The target is the curli assembly protein CsgC from Hymenobacter psychrotolerans, or possibly one domain of it.

Target sequence: MALKLFLGLIMASLFQGVPKAQLPCQASIIFQQPEAGQLSVQAQCQNNTAAEFRIRYDMVQEKQGPSGSTSNRQSGWATVGAGQRKILSSIRLSMQPADAYSVQLRIFDQQGQLVAQDSLVRPAR

Starting nanobody, numbered sequentially along the chain: DVQLQASGGGSVQAGGSLRLSCVASQNLPSDTVLGWYRQVPGSQRERVALILDVFPFYAGSVEGRFTISRDNAKNSIYLQMNNLKPEDSAVYYCRAFNEDDYWGQGTQVTVSS

Predicted starting complex, target first:
């Protein structure tokens, strides 16, 4: 019980040491608003190489506030073709201006090395 | 076709502030995702902040230091950058994305230590 509840807001300080731009793929978190009060959050991988590769992704998100609290982890394996932009996962959630929100996407190669990441935060109001 | 004009870049010392502005050539619908991106030579553009409707989102590296805002009456978005660090040095681009994808010209930000 207690182990699962401590997904706490993870600082995006993980970005401080590694520039994204030289990695073989690019991780992207894409937001859309399909309707008022709803947020669509997609994880994408852009393969910047001339070769197909296999990756494992992990997307963790947390929302807290008046519209409720949620914690979600999505993960899986994907094969991304040369030059392909592939949608890895998608989720919809309700969102109000006072909600705090964070999302982190990490992409790993078959050897378990982090090869791309993206994150966004929205502080509480 | 929408044209975006970014401005407000410059040189400052670490700890300083700058405010970037981006003016659109016409009204932008409320479902347009507006954002600021930055790029250093040899790297891909990275997202710094975006605003969708009334919801701003930030890269963790700038959260608490940068603020994105939108002024619909002026067809403008802004990026207030406080407590600037040398690693914030880059060319900054504004973006408007809906069914189409529009980018502004870059504006250089240089932060010296």
């Amino acid at each position: 019980m207690a182990l699962k509840l401590f997904l706490g807001l993870i600082m995006a300080s993980l970005f401080q040491g590694v520039p994204k731009a030289q990695l073989p793929c690019q991780a992207s978190i894409i937001f859309q608003q399909p309707e008022a009060g709803q947020l669509s959050v997609q994880a994408q991988c852009q393969n910047n190489t001339a070769a197909e590769f296999r990756i494992r992704y992990d997307m963790v998100q947390e929302k807290q506030g008046p519209s409720g609290s949620t914690s979600n982890r999505q993960s899986g394996w994907a094969t991304v073709g040369a030059g392909q932009r592939k949608i890895l996962s998608s989720i919809r959630l309700s969102m109000q201006p006072a909600d705090a929100y964070s999302v982190q996407l990490r992409i790993f190669d078959q050897q378990g090395q982090l090869v791309a990441q993206d994150s966004l935060v929205r502080p509480a109001r | 076709d929408v044209q975006l004009q970014a401005s407000g870049g410059g040189s400052v010392q670490a700890g300083g502030s700058l405010r970037l502005s981006c003016v659109a050539s016409q009204n932008l619908p409320s479902d347009t995702v507006l954002g600021w991106y930055r790029q250093v030579p040899g790297s891909q553009r990275e997202r710094v902040a975006l605003i969708l409707d009334v919801f701003p989102f930030y890269a963790g590296s700038v959260e608490g230091r940068f603020t994105i805002s939108r002024d619909n009456a002026k067809n403008s978005i802004y990026l207030q950058m406080n407590n600037l660090k040398p690693e914030d040095s880059a060319v900054y681009y504004c973006r408007a994305f809906n069914e189409d994808d529009y980018w502004g010209q870059g504006t250089q930000v240089t932060v010296s230590s």

All structures and outcomes here are computed, with nothing measured in the laboratory.

The first variant carries D53L in the binder's CDR2 and is predicted to bind more weakly. Asp53 only grazes the target's Gln33, whereas leucine rests against it. The closer contact brings no benefit, perhaps because a hydrocarbon side chain offers the glutamine amide no polar partner.

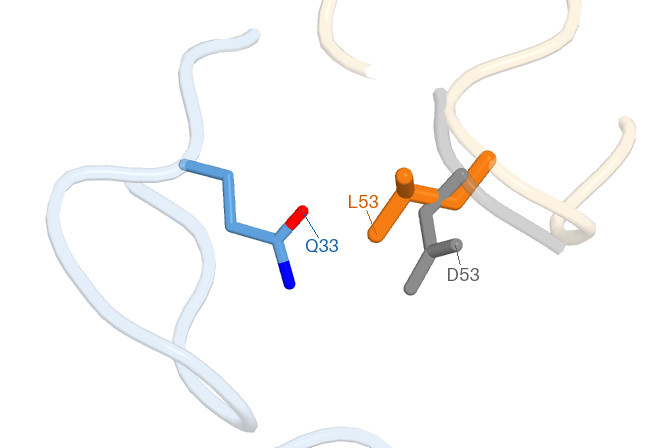
D53L beside the target's Gln33, with the old side chain in gray, the new one in orange and target residues in blue. In every panel, a dashed line is a polar contact in that particular model; the description keeps to bonds found in a majority of the models.

With D31N in CDR1 and F97R in CDR3, the modelled interaction gets stronger. Neither original residue has a steady contact with the target. Asn31 now brushes the target's Gln33 and Arg97 hydrogen-bonds to the backbone of its Phe31, although the binder's Leu50 loses contact with that phenylalanine. Either substitution could be responsible, and both enter the parent sequence.

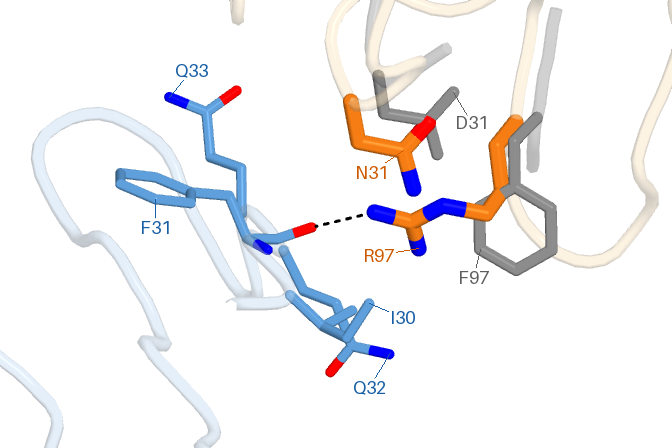
D31N and F97R with the target's Ile30, Phe31, Gln32 and Gln33.

D53S brings a large predicted loss, and the model can no longer place the binder reliably. Aspartate's faint contact with the target's Gln33 does not explain so large an effect. Its charge or its influence on the loop's shape may matter.

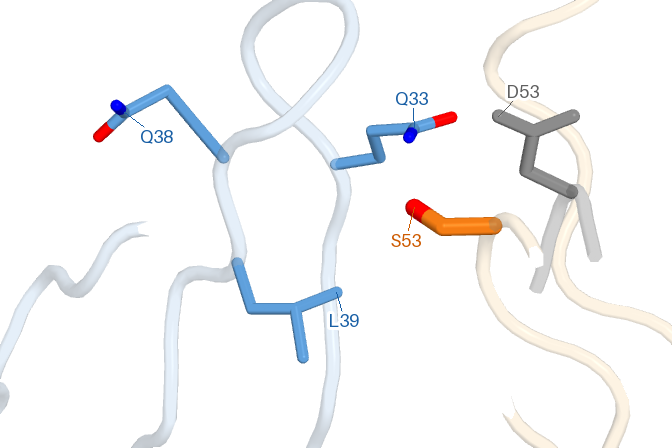
D53S overlaid on the parent's pose, near the target's Gln33, Gln38 and Leu39.

The CDR2 substitution Y58L is predicted to be deleterious. Tyr58 forms a backbone-to-backbone hydrogen bond with the target's Val121 and lies against its Pro123. Leucine keeps the bond but loses the proline contact. Aromatic rings stack well on proline, which probably accounts for the difference.

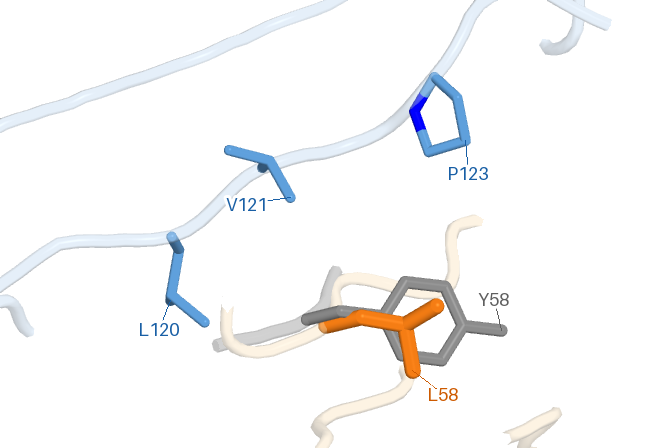
Y58L with the target's Leu120, Val121 and Pro123.

A variant with L52Q, also in CDR2, is much less likely to bind, by the model. Leu52 nestles against the target's Gln32, Gln33 and Leu39. Glutamine retains only Gln33, and the binder shifts position. A polar amide appears to be a poor replacement for the nonpolar surface that meets the target's Leu39.

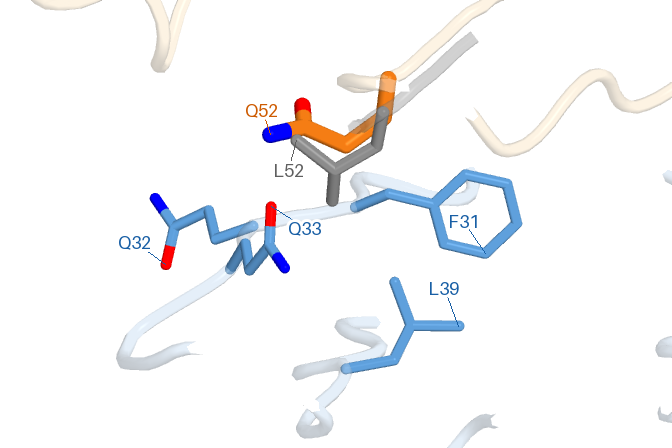
L52Q with the target's Phe31, Gln32, Gln33 and Leu39.

Combining F55Y and Y58P in CDR2 weakens the modelled interaction greatly and leaves the binding geometry uncertain. In the parent sequence, Phe55 lies against the target's Met95, Gln96, Pro97 and Arg122, while Tyr58 engages Val121 and Pro123. Tyrosine adds a hydroxyl to a well-surrounded ring, and proline lacks the backbone NH used in strand-like pairing. Either could be harmful.

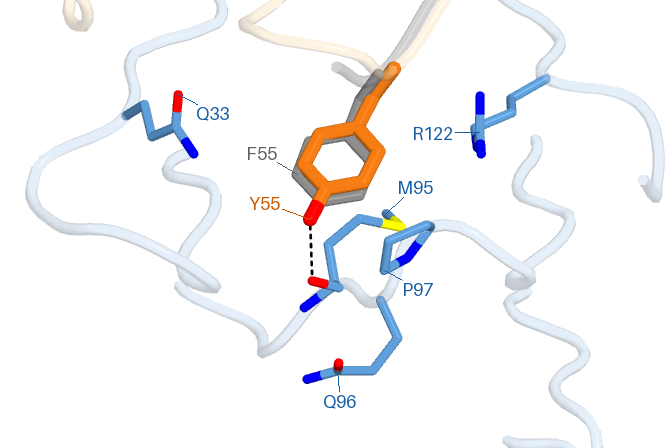
F55Y with the target's Gln33, Met95, Gln96, Pro97 and Arg122.

The L52N variant is predicted to bind far more weakly. Leucine's contacts with the target's Gln32, Gln33 and Leu39 give way to no dependable arrangement at all. Asparagine is close to leucine in shape, so polarity is the likely problem, as with glutamine.

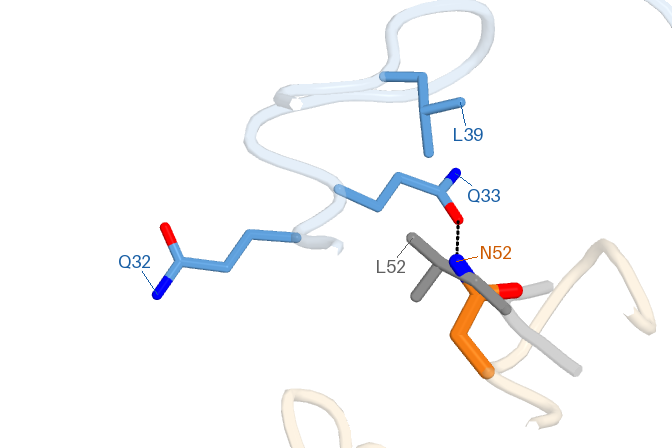
L52N near the target's Gln32, Gln33 and Leu39.

L52G together with F55Y gives a large predicted loss. Gly52 scarcely reaches the target's Gln33 and loses Gln32 and Leu39, while Tyr55 keeps Pro97 and Arg122 but loses Met95 and Gln96. New hydrogen bonds, from the binder's Gln44 to the target's Gln26 and from the Asp53 backbone to Gln33, do not compensate. Packing thins at both positions, so neither substitution can be singled out.

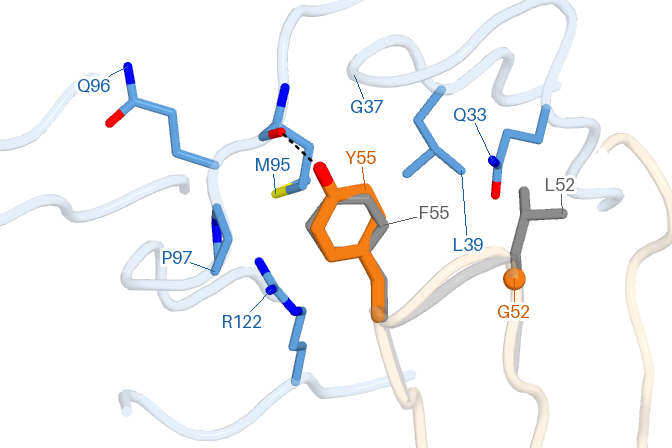
L52G and F55Y with the target's Gln33, Gly37, Leu39, Met95, Gln96, Pro97 and Arg122.

Y58D is predicted to be strongly deleterious. The backbone bond to the target's Val121 survives, but the Pro123 contact disappears, and the binder's Glu63 separates from Val121. This happens even as the binder's Leu50 regains the target's Phe31 and its Gly60 forms a backbone hydrogen bond to Ser119. Like leucine, aspartate has no ring to set against the proline, and its charge may add a further cost.

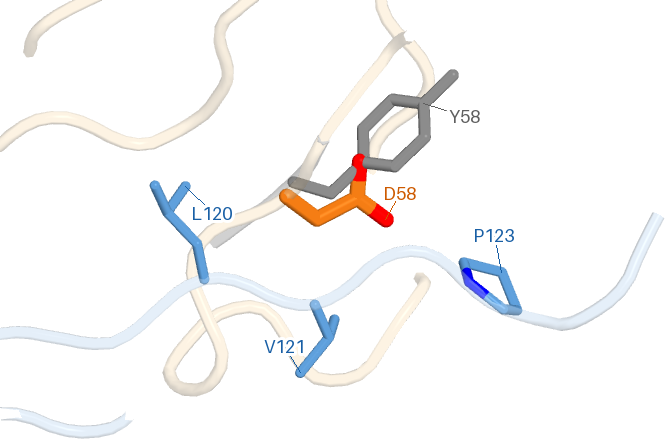
Y58D with the target's Leu120, Val121 and Pro123.

With D53N and F55E, the binder is far less likely to bind, by the model. Asn53 grazes the target's Gln33 just as aspartate does. Glu55 gives up the target's Met95, Gln96 and Pro97 and only skims Arg122, despite their opposite charges, while the binder's Gln44 picks up Gln26. The missing aromatic packing is a plausible cause, though Asn53 may contribute.

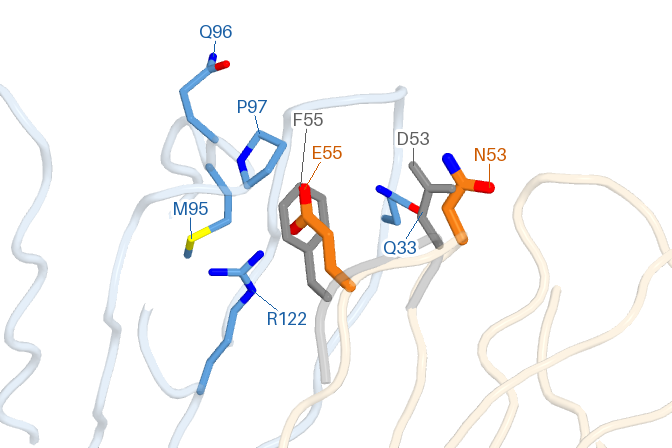
D53N and F55E with the target's Gln33, Met95, Gln96, Pro97 and Arg122.

L52I yields a predicted gain and joins the parent sequence. Isoleucine meets the same target residues as leucine, namely Gln32, Gln33 and Leu39, so the contacts alone do not explain the improvement. It preserves the hydrophobic character, and its branch nearer the backbone may refine the fit or steady the loop.

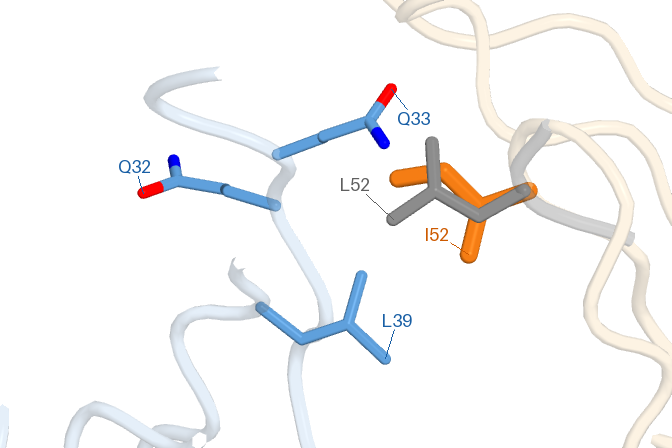
L52I with the target's Gln32, Gln33 and Leu39.

R97N is predicted to be neutral, and the parent sequence keeps arginine. Arg97 hydrogen-bonds to the backbone of the target's Phe31, whereas the shorter asparagine makes no lasting contact. That bond evidently contributes little in the model.

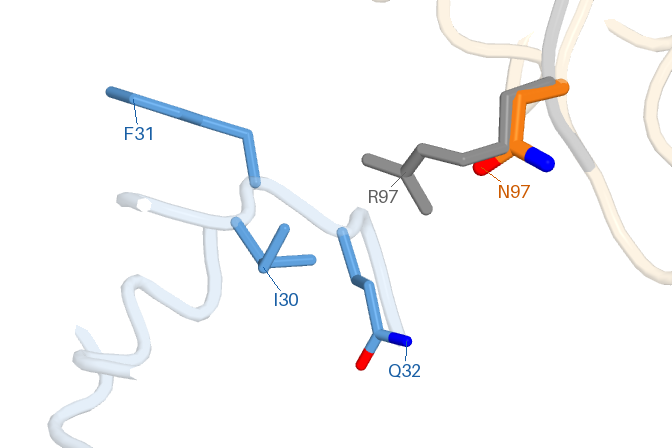
R97N near the target's Ile30, Phe31 and Gln32.

With D53N on its own, the modelled interaction gets weaker. In the current parent sequence, Asp53 both touches the target's Gln33 and hydrogen-bonds to it. Asparagine makes only glancing contact, and the binder's Ile52 trades the target's Gln32 for Phe31. Since the two side chains are nearly the same size, the carboxylate, a stronger hydrogen-bond acceptor, seems to be what counts.

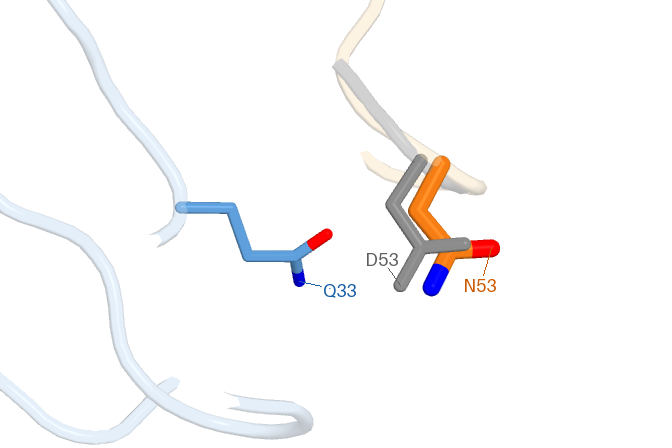
D53N beside the target's Gln33.

Pairing V33L in CDR1 with I52N produces a large predicted loss, and the model finds no convincing placement. In the parent sequence, Val33 lightly touches the target's Phe31, and Ile52 sits against Gln32, Gln33 and Leu39. Asparagine at 52 was very damaging alone in an earlier parent, so it may suffice here, and the effect of Leu33 is unknown.

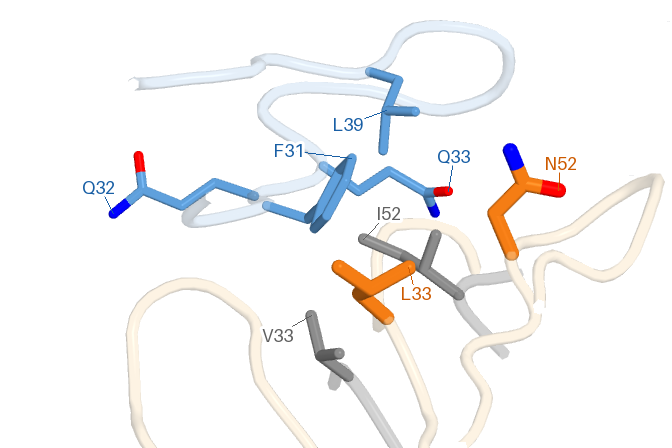
V33L and I52N near the target's Phe31, Gln32, Gln33 and Leu39.

The D53Y variant is predicted to bind much more weakly. Tyrosine abandons the hydrogen bond to the target's Gln33 and leans on Pro34. The binder's Ile52 moves from the target's Gln32 and Gln33 to Phe31 and Pro34, and its Pro56 settles against Arg122. Bulk may disturb the loop here, but smaller replacements also bring losses, which points to a specific preference for aspartate.

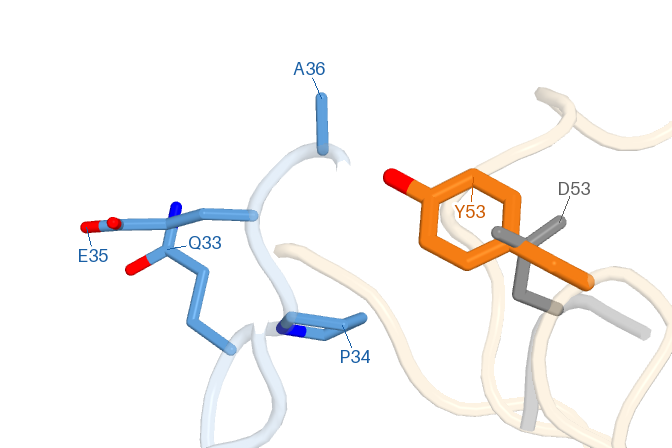
D53Y with the target's Gln33, Pro34, Glu35 and Ala36.

R97Q leaves predicted binding essentially unchanged, and arginine stays. Like asparagine, glutamine loses the hydrogen bond to the backbone of the target's Phe31 and finds no stable partner. The earlier paired gain may therefore owe more to Asn31 or to the removal of Phe97, though neither is tested alone.

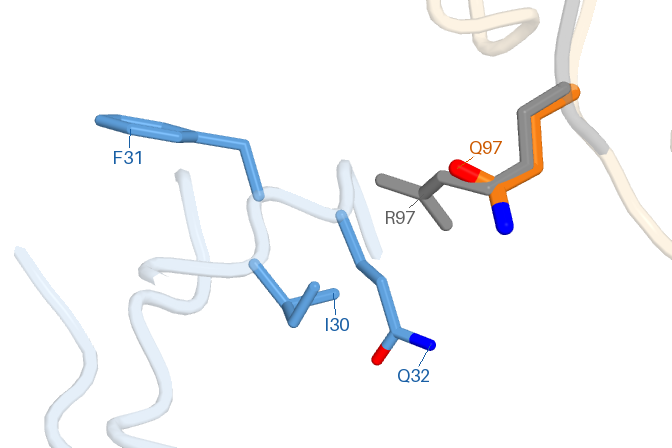
R97Q near the target's Ile30, Phe31 and Gln32.

P56A in CDR2 is predicted to be beneficial and is carried forward. Pro56 has only marginal contact with the target's Arg122, whereas Ala56 hydrogen-bonds to it through its own backbone. Removing the proline ring restores a backbone NH and frees the chain, either of which could allow that bond to form.

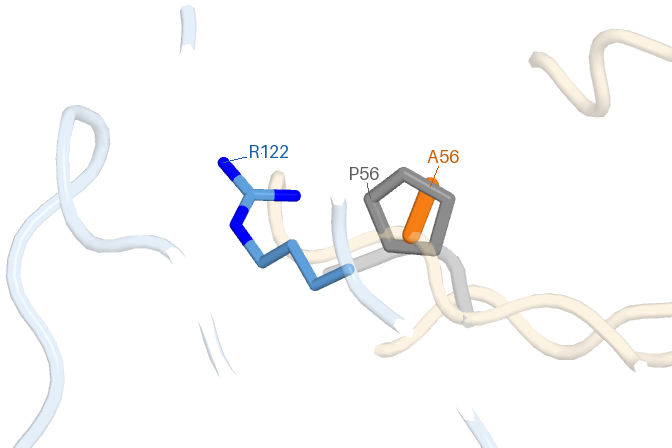
P56A beside the target's Arg122.

This last variant is the best design overall. It carries D31N, L52I, P56A and F97R, has a confidently modelled interface, and is predicted to bind far more tightly than the starting nanobody.

Final sequence: DVQLQASGGGSVQAGGSLRLSCVASQNLPSNTVLGWYRQVPGSQRERVALIIDVFAFYAGSVEGRFTISRDNAKNSIYLQMNNLKPEDSAVYYCRARNEDDYWGQGTQVTVSS

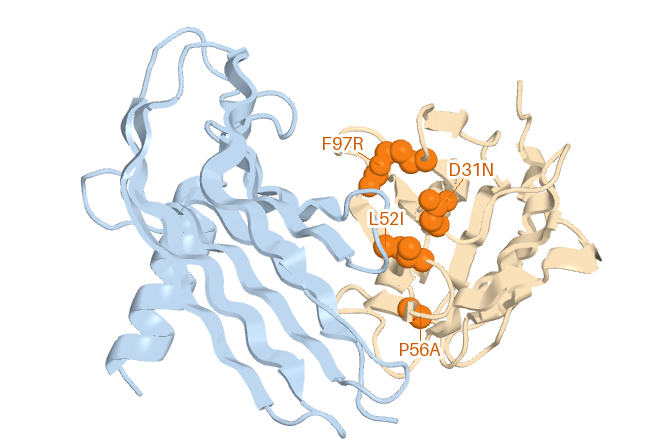
The whole final complex, with the target in pale blue, the binder in pale orange and the side chains that differ from the start as orange spheres.

For this target, the predictions favor a binder that presents hydrophobic side chains from CDR2 and supports them with backbone hydrogen bonds. Position 52 calls for a branched aliphatic residue, with isoleucine preferred to leucine, which in the final design meets the target's Phe31, Pro34 and Leu39. Phe55 covers the target's Met95, Gln96, Pro97 and Arg122, and every variant that replaces it shows a large predicted loss, although always alongside a second substitution. Tyr58 supplies a ring for the target's Pro123 and a backbone partner for Val121, and alanine is favored over proline at 56, beside Arg122.

The binder's Phe57 spans the target's Phe31, Leu39, Met95, Tyr101, Leu120 and Arg122. In the framework, Arg47 forms a salt bridge with the target's Asp118 and hydrogen-bonds to the backbone at Ile29 and Ser119. Both look central, but neither is varied. Near the target's Gln33, the predictions favor aspartate at binder position 53, and the binder's Asn31 also hydrogen-bonds to that glutamine in the final design. Position 97 accepts arginine, asparagine or glutamine about equally.

The changes to avoid, by the model, are polar amides at 52, replacement of Asp53, and loss of the aromatic ring at 58 and probably at 55. New hydrogen bonds elsewhere do not make up for lost packing at these positions.